Nanobody design against a nicotinamide-nucleotide amidase

How can a protein grip a surface where small nonpolar side chains, exposed strand backbone and charges of both signs lie close together? That is the problem posed by this site on nicotinamide-nucleotide amidase from Actinomycetes. The structures are computed, and every binding outcome is a prediction with no measured affinity behind it.

Target: MSAVYRGGVVVYATDLKAELAGVPEDLLAAVGPVHPDTAAALATGVRMRLGADYGLATTGVAGPDPQAGVSAGTVYVAAAGARSVQVRKLQLNGDRETIRRASVQAVLELGAALVAEELD

Starting nanobody: QVQLVESGGGLVQAGGSLRLSCAASGRTDSIITIGWFRQAQGKEREFVATIFARITLTYYTNSVKGRFTISRDDATNTVYLQMNSLKPEDTAIYYCAASVNIDYISVNNKRGYDYWGQGTQVTVSS

Modelled complex:
Amino acid sequence: MSAVYRGGVVVYATDLKAELAGVPEDLLAAVGPVHPDTAAALATGVRMRLGADYGLATTGVAGPDPQAGVSAGTVYVAAAGARSVQVRKLQLNGDRETIRRASVQAVLELGAALVAEELD
Amino acid sequence: QVQLVESGGGLVQAGGSLRLSCAASGRTDSIITIGWFRQAQGKEREFVATIFARITLTYYTNSVKGRFTISRDDATNTVYLQMNSLKPEDTAIYYCAASVNIDYISVNNKRGYDYWGQGTQVTVSS
Repeated sequence: MSAVYRGGVVVYATDLKAELAGVPEDLLAAVGPVHPDTAAALATGVRMRLGADYGLATTGVAGPDPQAGVSAGTVYVAAAGARSVQVRKLQLNGDRETIRRASVQAVLELGAALVAEELD
Repeated sequence: QVQLVESGGGLVQAGGSLRLSCAASGRTDSIITIGWFRQAQGKEREFVATIFARITLTYYTNSVKGRFTISRDDATNTVYLQMNSLKPEDTAIYYCAASVNIDYISVNNKRGYDYWGQGTQVTVSS
């Protein structure tokens, strides 16, 4: 499960079963749920739909099996603010819980970095 | 390899409009974002606007919001920057930039862009 904080909505997503508020269906058809475009659209959509200052999102494959041609441990994390969106691709190891926990840590760190950048 | 060619710059009076074009060629299917940056004399290159190649997601620096509009024409692989209500402080060389990096996106950071055009001068007189 992914979580998005700080003036946003908590977006529930599983590895391949992403029912994503605000993400265009044509984007998901073209590139799938595990893609940097999808991660950027998720974070931006969460931010915009709830009128938040920042939106955070993760999307990836926690495993153990690959899904939709994407290997387990591949995760995109994204943070969106008023003037920018940032996305990072992660290659994580471990079981499903380890990958989920690392993804949450990474998206929180990305969000903190974006907040610091936008305050400058 | 991606090549970018800007056009549409020129001299315009304050309050006027210009439309910049950025024609992309080469491996254009690899492009994630196309953005505009500008550099006034004596200053660092700064972010203006960006658009994603596959989705209608755009970002603007605050000083141009409401005045500038970025758009794209997929048939011609061209991105446009419509600049309205121009001010003398908009005077700069405008650069088009493209990112192809699937591992890292930062739309307002020049270091997130892999390919750059040669620039087109925009001069706004009072």

Numbering runs sequentially along each chain, without antibody conventions. The binder's CDR2 loop lies against the target's helical residues D37, A40 and T44, while CDR3 follows the strand from S84 to K89. Each mutant is compared with the parent sequence, meaning the best design so far.

What does Y59S/D103F do, with one replacement in CDR2 and one in CDR3?

Result: Predicted affinity is far lower. In the parent, Y59 hydrogen bonds to target T44 and covers A82 through V85, while D103 forms a salt bridge with target K89. Serine is much shorter and phenylalanine is uncharged, so either could be costly, but the mutant has no reliable pose to show which.

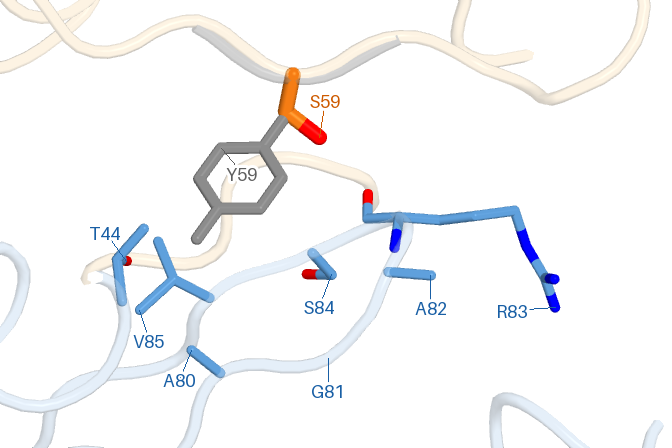
Y59S overlaid on the parent's pose near target T44 and A82 to V85, with the old side chain gray, the new one orange and target residues blue. Only one of the repeated predictions is pictured each time, with dashes for its possible hydrogen bonds; the text goes by what most predictions agree on, which may be fewer bonds.

How does R54D, a charge reversal in CDR2, fare?

Result: It underperforms in silico. R54 forms a salt bridge with target D37, whereas D54 puts a negative charge beside that carboxylate. Attraction probably gives way to repulsion.

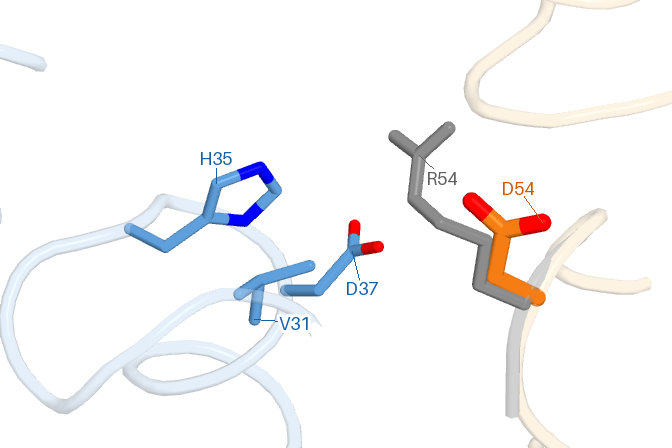
R54D with target V31, H35 and D37.

What follows from F52Y/L57M, both in CDR2?

Result: The mutant is much less likely to bind, by the model. F52 normally rests on target A40 and V85, and L57 on A40 and T44. An added hydroxyl or a longer, flexible chain may fit this nonpolar patch poorly, though no dependable pose emerges.

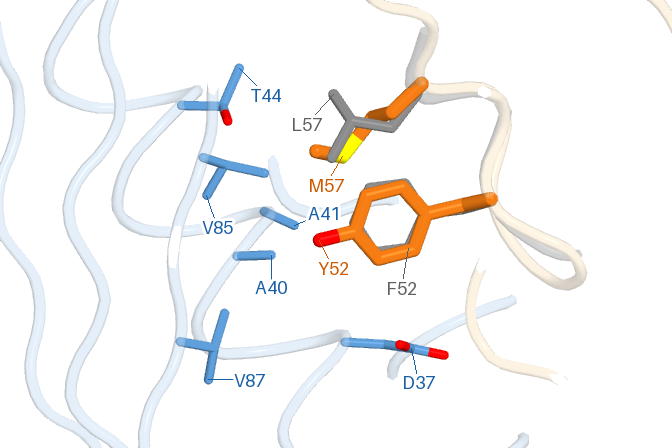
F52Y/L57M with target D37, A40, A41, T44, V85 and V87.

How does F52M, trading a ring for a thioether, compare?

Result: It is inferior by the score. M52 keeps target A40 and touches D37 but leaves V85, while binder R54 gains packing on target V31 and D37. The phenyl ring seems better suited to spanning helix and strand.

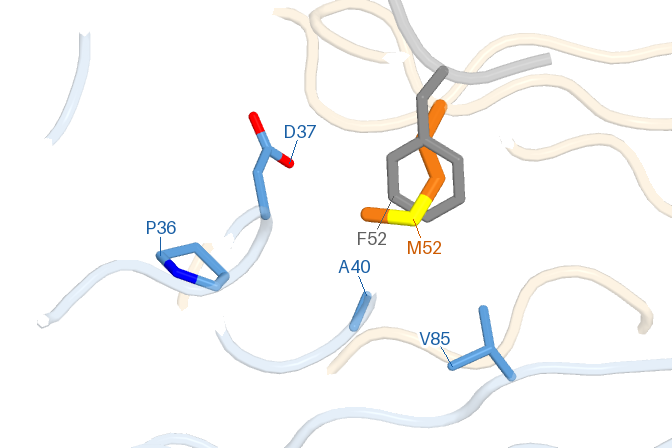
F52M with target P36, D37, A40 and V85.

What happens when I102E puts an acid into CDR3?

Result: Predicted affinity is higher, and this becomes the parent sequence. I102 only grazes target P36, Y76 and K89, whereas E102 settles against P36. Glutamate may offer that packing with a tip better suited to water, but no new salt bridge accounts for the gain.

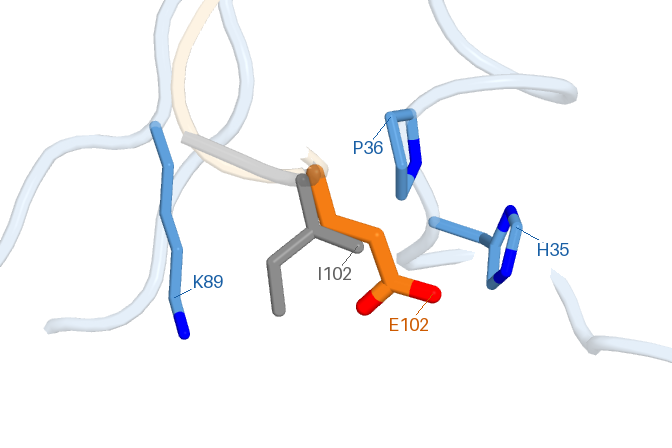
I102E with target H35, P36 and K89.

What about I55P/D103E, which stiffens CDR2 and lengthens a CDR3 acid?

Result: It outperforms the parent in silico, and both replacements carry forward. P55 keeps the isoleucine's contact with target L27 and adds D37. E103, like D103 in this parent, packs against target K89 and shares a backbone hydrogen bond with it. Binder R54 and L57 gain packing on target D37 and A41 respectively, while Y59 loses A82. Proline may seat CDR2 more snugly, but this mutant cannot separate the two replacements.

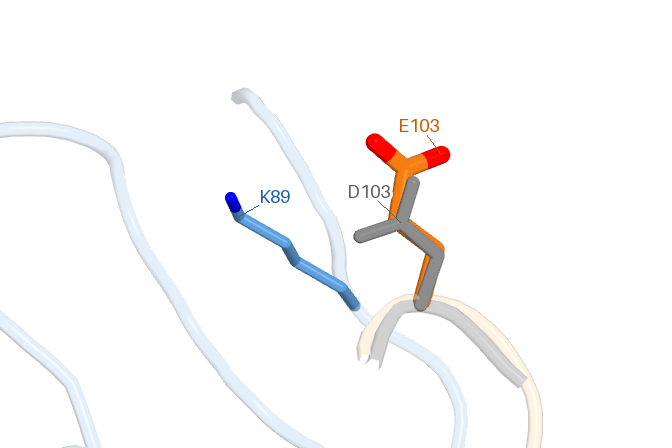
D103E with target K89.

What comes of E102W/N108H, two new rings in CDR3?

Result: It is far inferior by the score, with no trustworthy pose. In the parent, E102 lies on target P36, and N108 touches and hydrogen bonds to target S84. Either ring might crowd its neighbors.

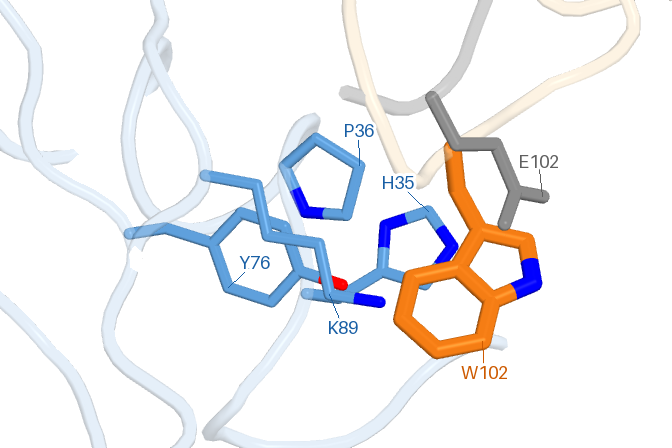
E102W with target H35, P36, Y76 and K89.

How does S106D, another acid in CDR3, behave?

Result: Predicted affinity is about unchanged, and the parent stays. Both side chains contact target Q86, but D106 sits near the like charge of target E117. Binder I105 gains a backbone hydrogen bond to target R88, while framework K65 loses its bond to the target's A82 backbone. These effects may cancel.

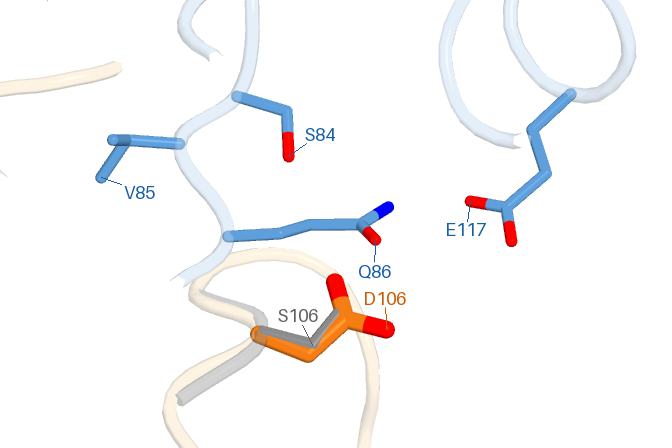
S106D with target S84, V85, Q86 and E117.

What is the effect of F52K, a positive charge in CDR2?

Result: The model finds it far less likely to bind and cannot place it reliably. Lysine presumably substitutes poorly for a phenyl ring against nonpolar target A40 and V85.

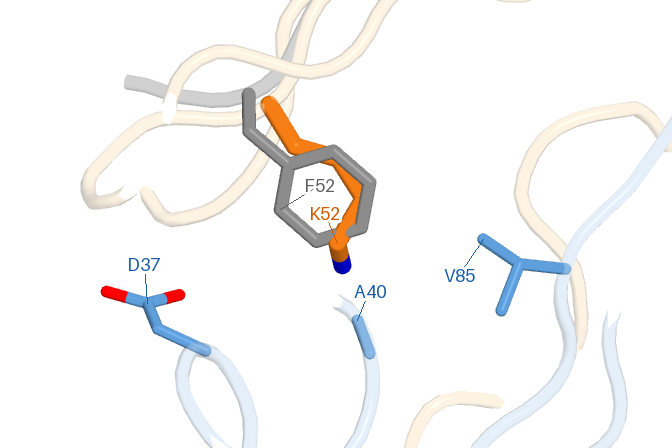
F52K overlaid on the parent's pose near target D37, A40 and V85.

Where does E103N/Y104V, at adjacent CDR3 positions, stand?

Result: It is inferior by the score. N103 retains the packing and backbone bond with target K89, V104 still touches target R88, and binder N108 gains a hydrogen bond to target E117. The contacts do not explain the decline, though the lost charge or lost ring could matter beside these basic residues.

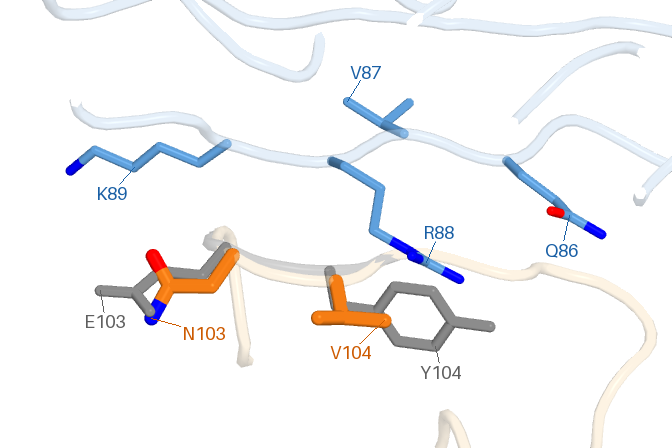
E103N/Y104V with target Q86, V87, R88 and K89.

How does CDR2 respond to R54N/L57F?

Result: Predicted affinity is much lower, and the pose is uncertain. Asparagine cannot form the salt bridge R54 makes with target D37. Phenylalanine may also be too bulky where L57 meets target A40, A41 and T44.

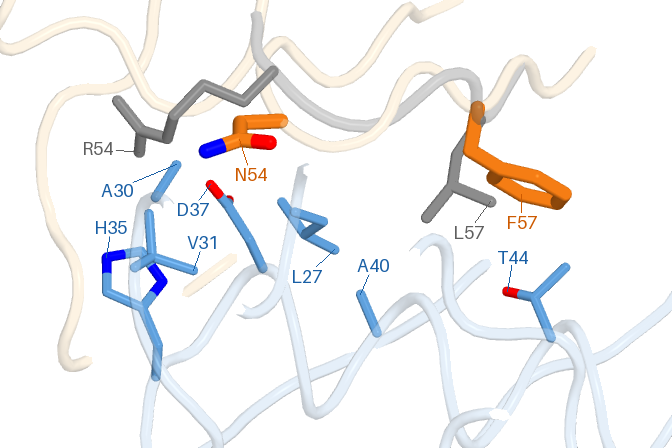
R54N/L57F overlaid on the parent's pose near target L27, V31, D37, A40 and T44.

What if F52K is combined with L57Q?

Result: The mutant underperforms heavily in silico. K52 forms a salt bridge with target D37 but gives up A40 and V85, and Q57 merely brushes T44 where leucine also covered A40 and A41. Binder P55 trades target D37 for P24, K65 loses its bond to target A82, and N109 gains one to target E117. The new polar contacts apparently cannot repay the lost nonpolar packing.

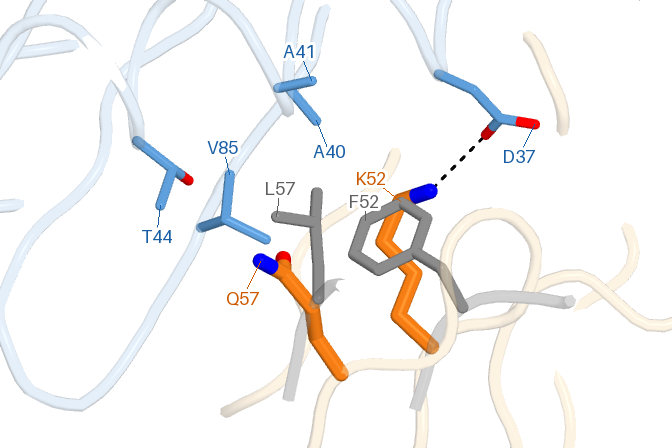
F52K/L57Q with target D37, A40, A41, T44 and V85.

How does F52D/Y59V, replacing two CDR2 aromatics, turn out?

Result: By the score it is greatly inferior, and no convincing pose appears. Aspartate would bring charge to target A40 and V85, near acidic D37. Valine lacks both the hydroxyl Y59 offers target T44 and the ring it lays over R83 to V85. Either could be responsible.

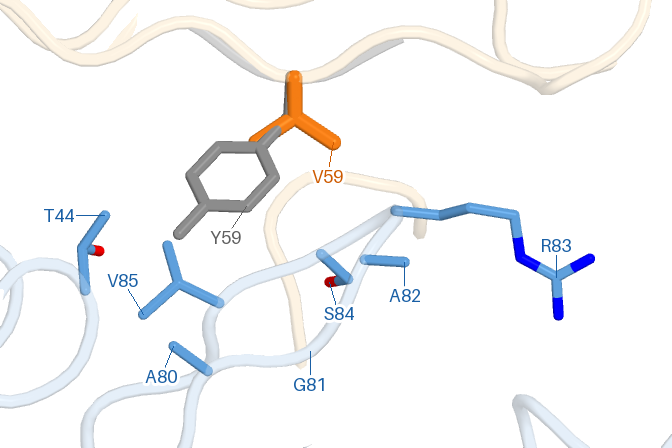
Y59V overlaid on the parent's pose near target T44 and A82 to V85.

What does F52L/I105Y do by shrinking a CDR2 side chain and enlarging one in CDR3?

Result: It is much less likely to bind, by the model, and its placement is unresolved. Leucine may fill the space at target A40 and V85 less well than F52. Tyrosine may disturb the packing and backbone pairing of I105 with target V87.

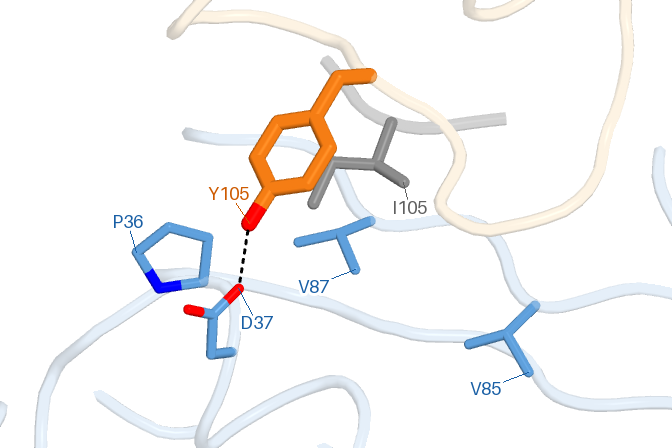
I105Y with target P36, D37, V85 and V87.

What changes with E103D/N108S, two shorter CDR3 side chains?

Result: It performs about equally in silico, so the parent is kept. D103 preserves the contacts with target K89, and S108 still hydrogen bonds to target S84, though without the packing. Both positions appear to tolerate modest shortening.

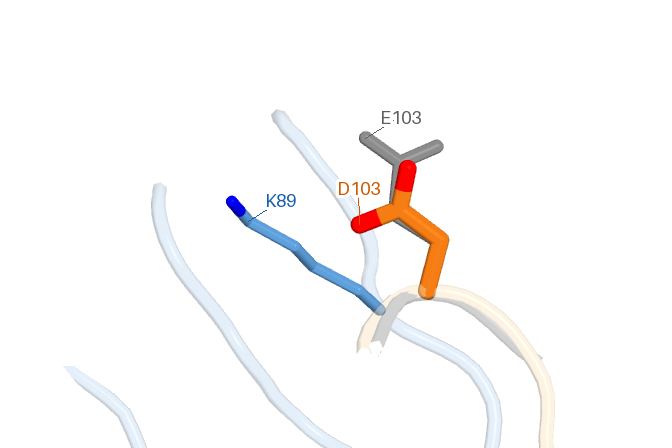
E103D with target K89.

The best design overall is I55P/I102E/D103E, with a confidently modelled interface and far higher predicted affinity than the starting nanobody.

Final nanobody: QVQLVESGGGLVQAGGSLRLSCAASGRTDSIITIGWFRQAQGKEREFVATIFARPTLTYYTNSVKGRFTISRDDATNTVYLQMNSLKPEDTAIYYCAASVNEEYISVNNKRGYDYWGQGTQVTVSS

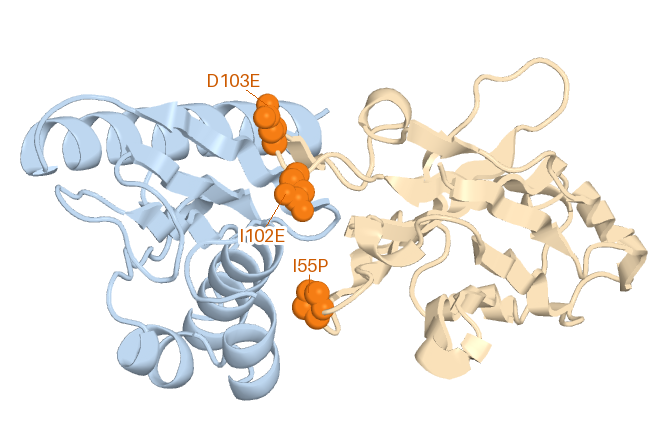
The final complex, with the target pale blue, the binder pale orange and side chains that differ from the start as orange spheres.

For this target, the predictions favor a nonpolar CDR2 core, with F52 spanning target A40 and V85 and L57 against the helix. Around it they favor positive R54 beside target D37, P55 against L27, and Y59 reaching T44. Support for the binder's residues at 55, 57 and 59 comes only from double mutants.

In CDR3, the favored design pairs the backbones of binder 103, 105 and 107 with target K89, V87 and V85. It has glutamate at 102, either acid at 103, Y104 on target R88, and a small hydrogen-bonding side chain at 108. The predictions argue against lysine or methionine at 52 and an acid at 54, and more tentatively against larger rings at 102, 105 or 108.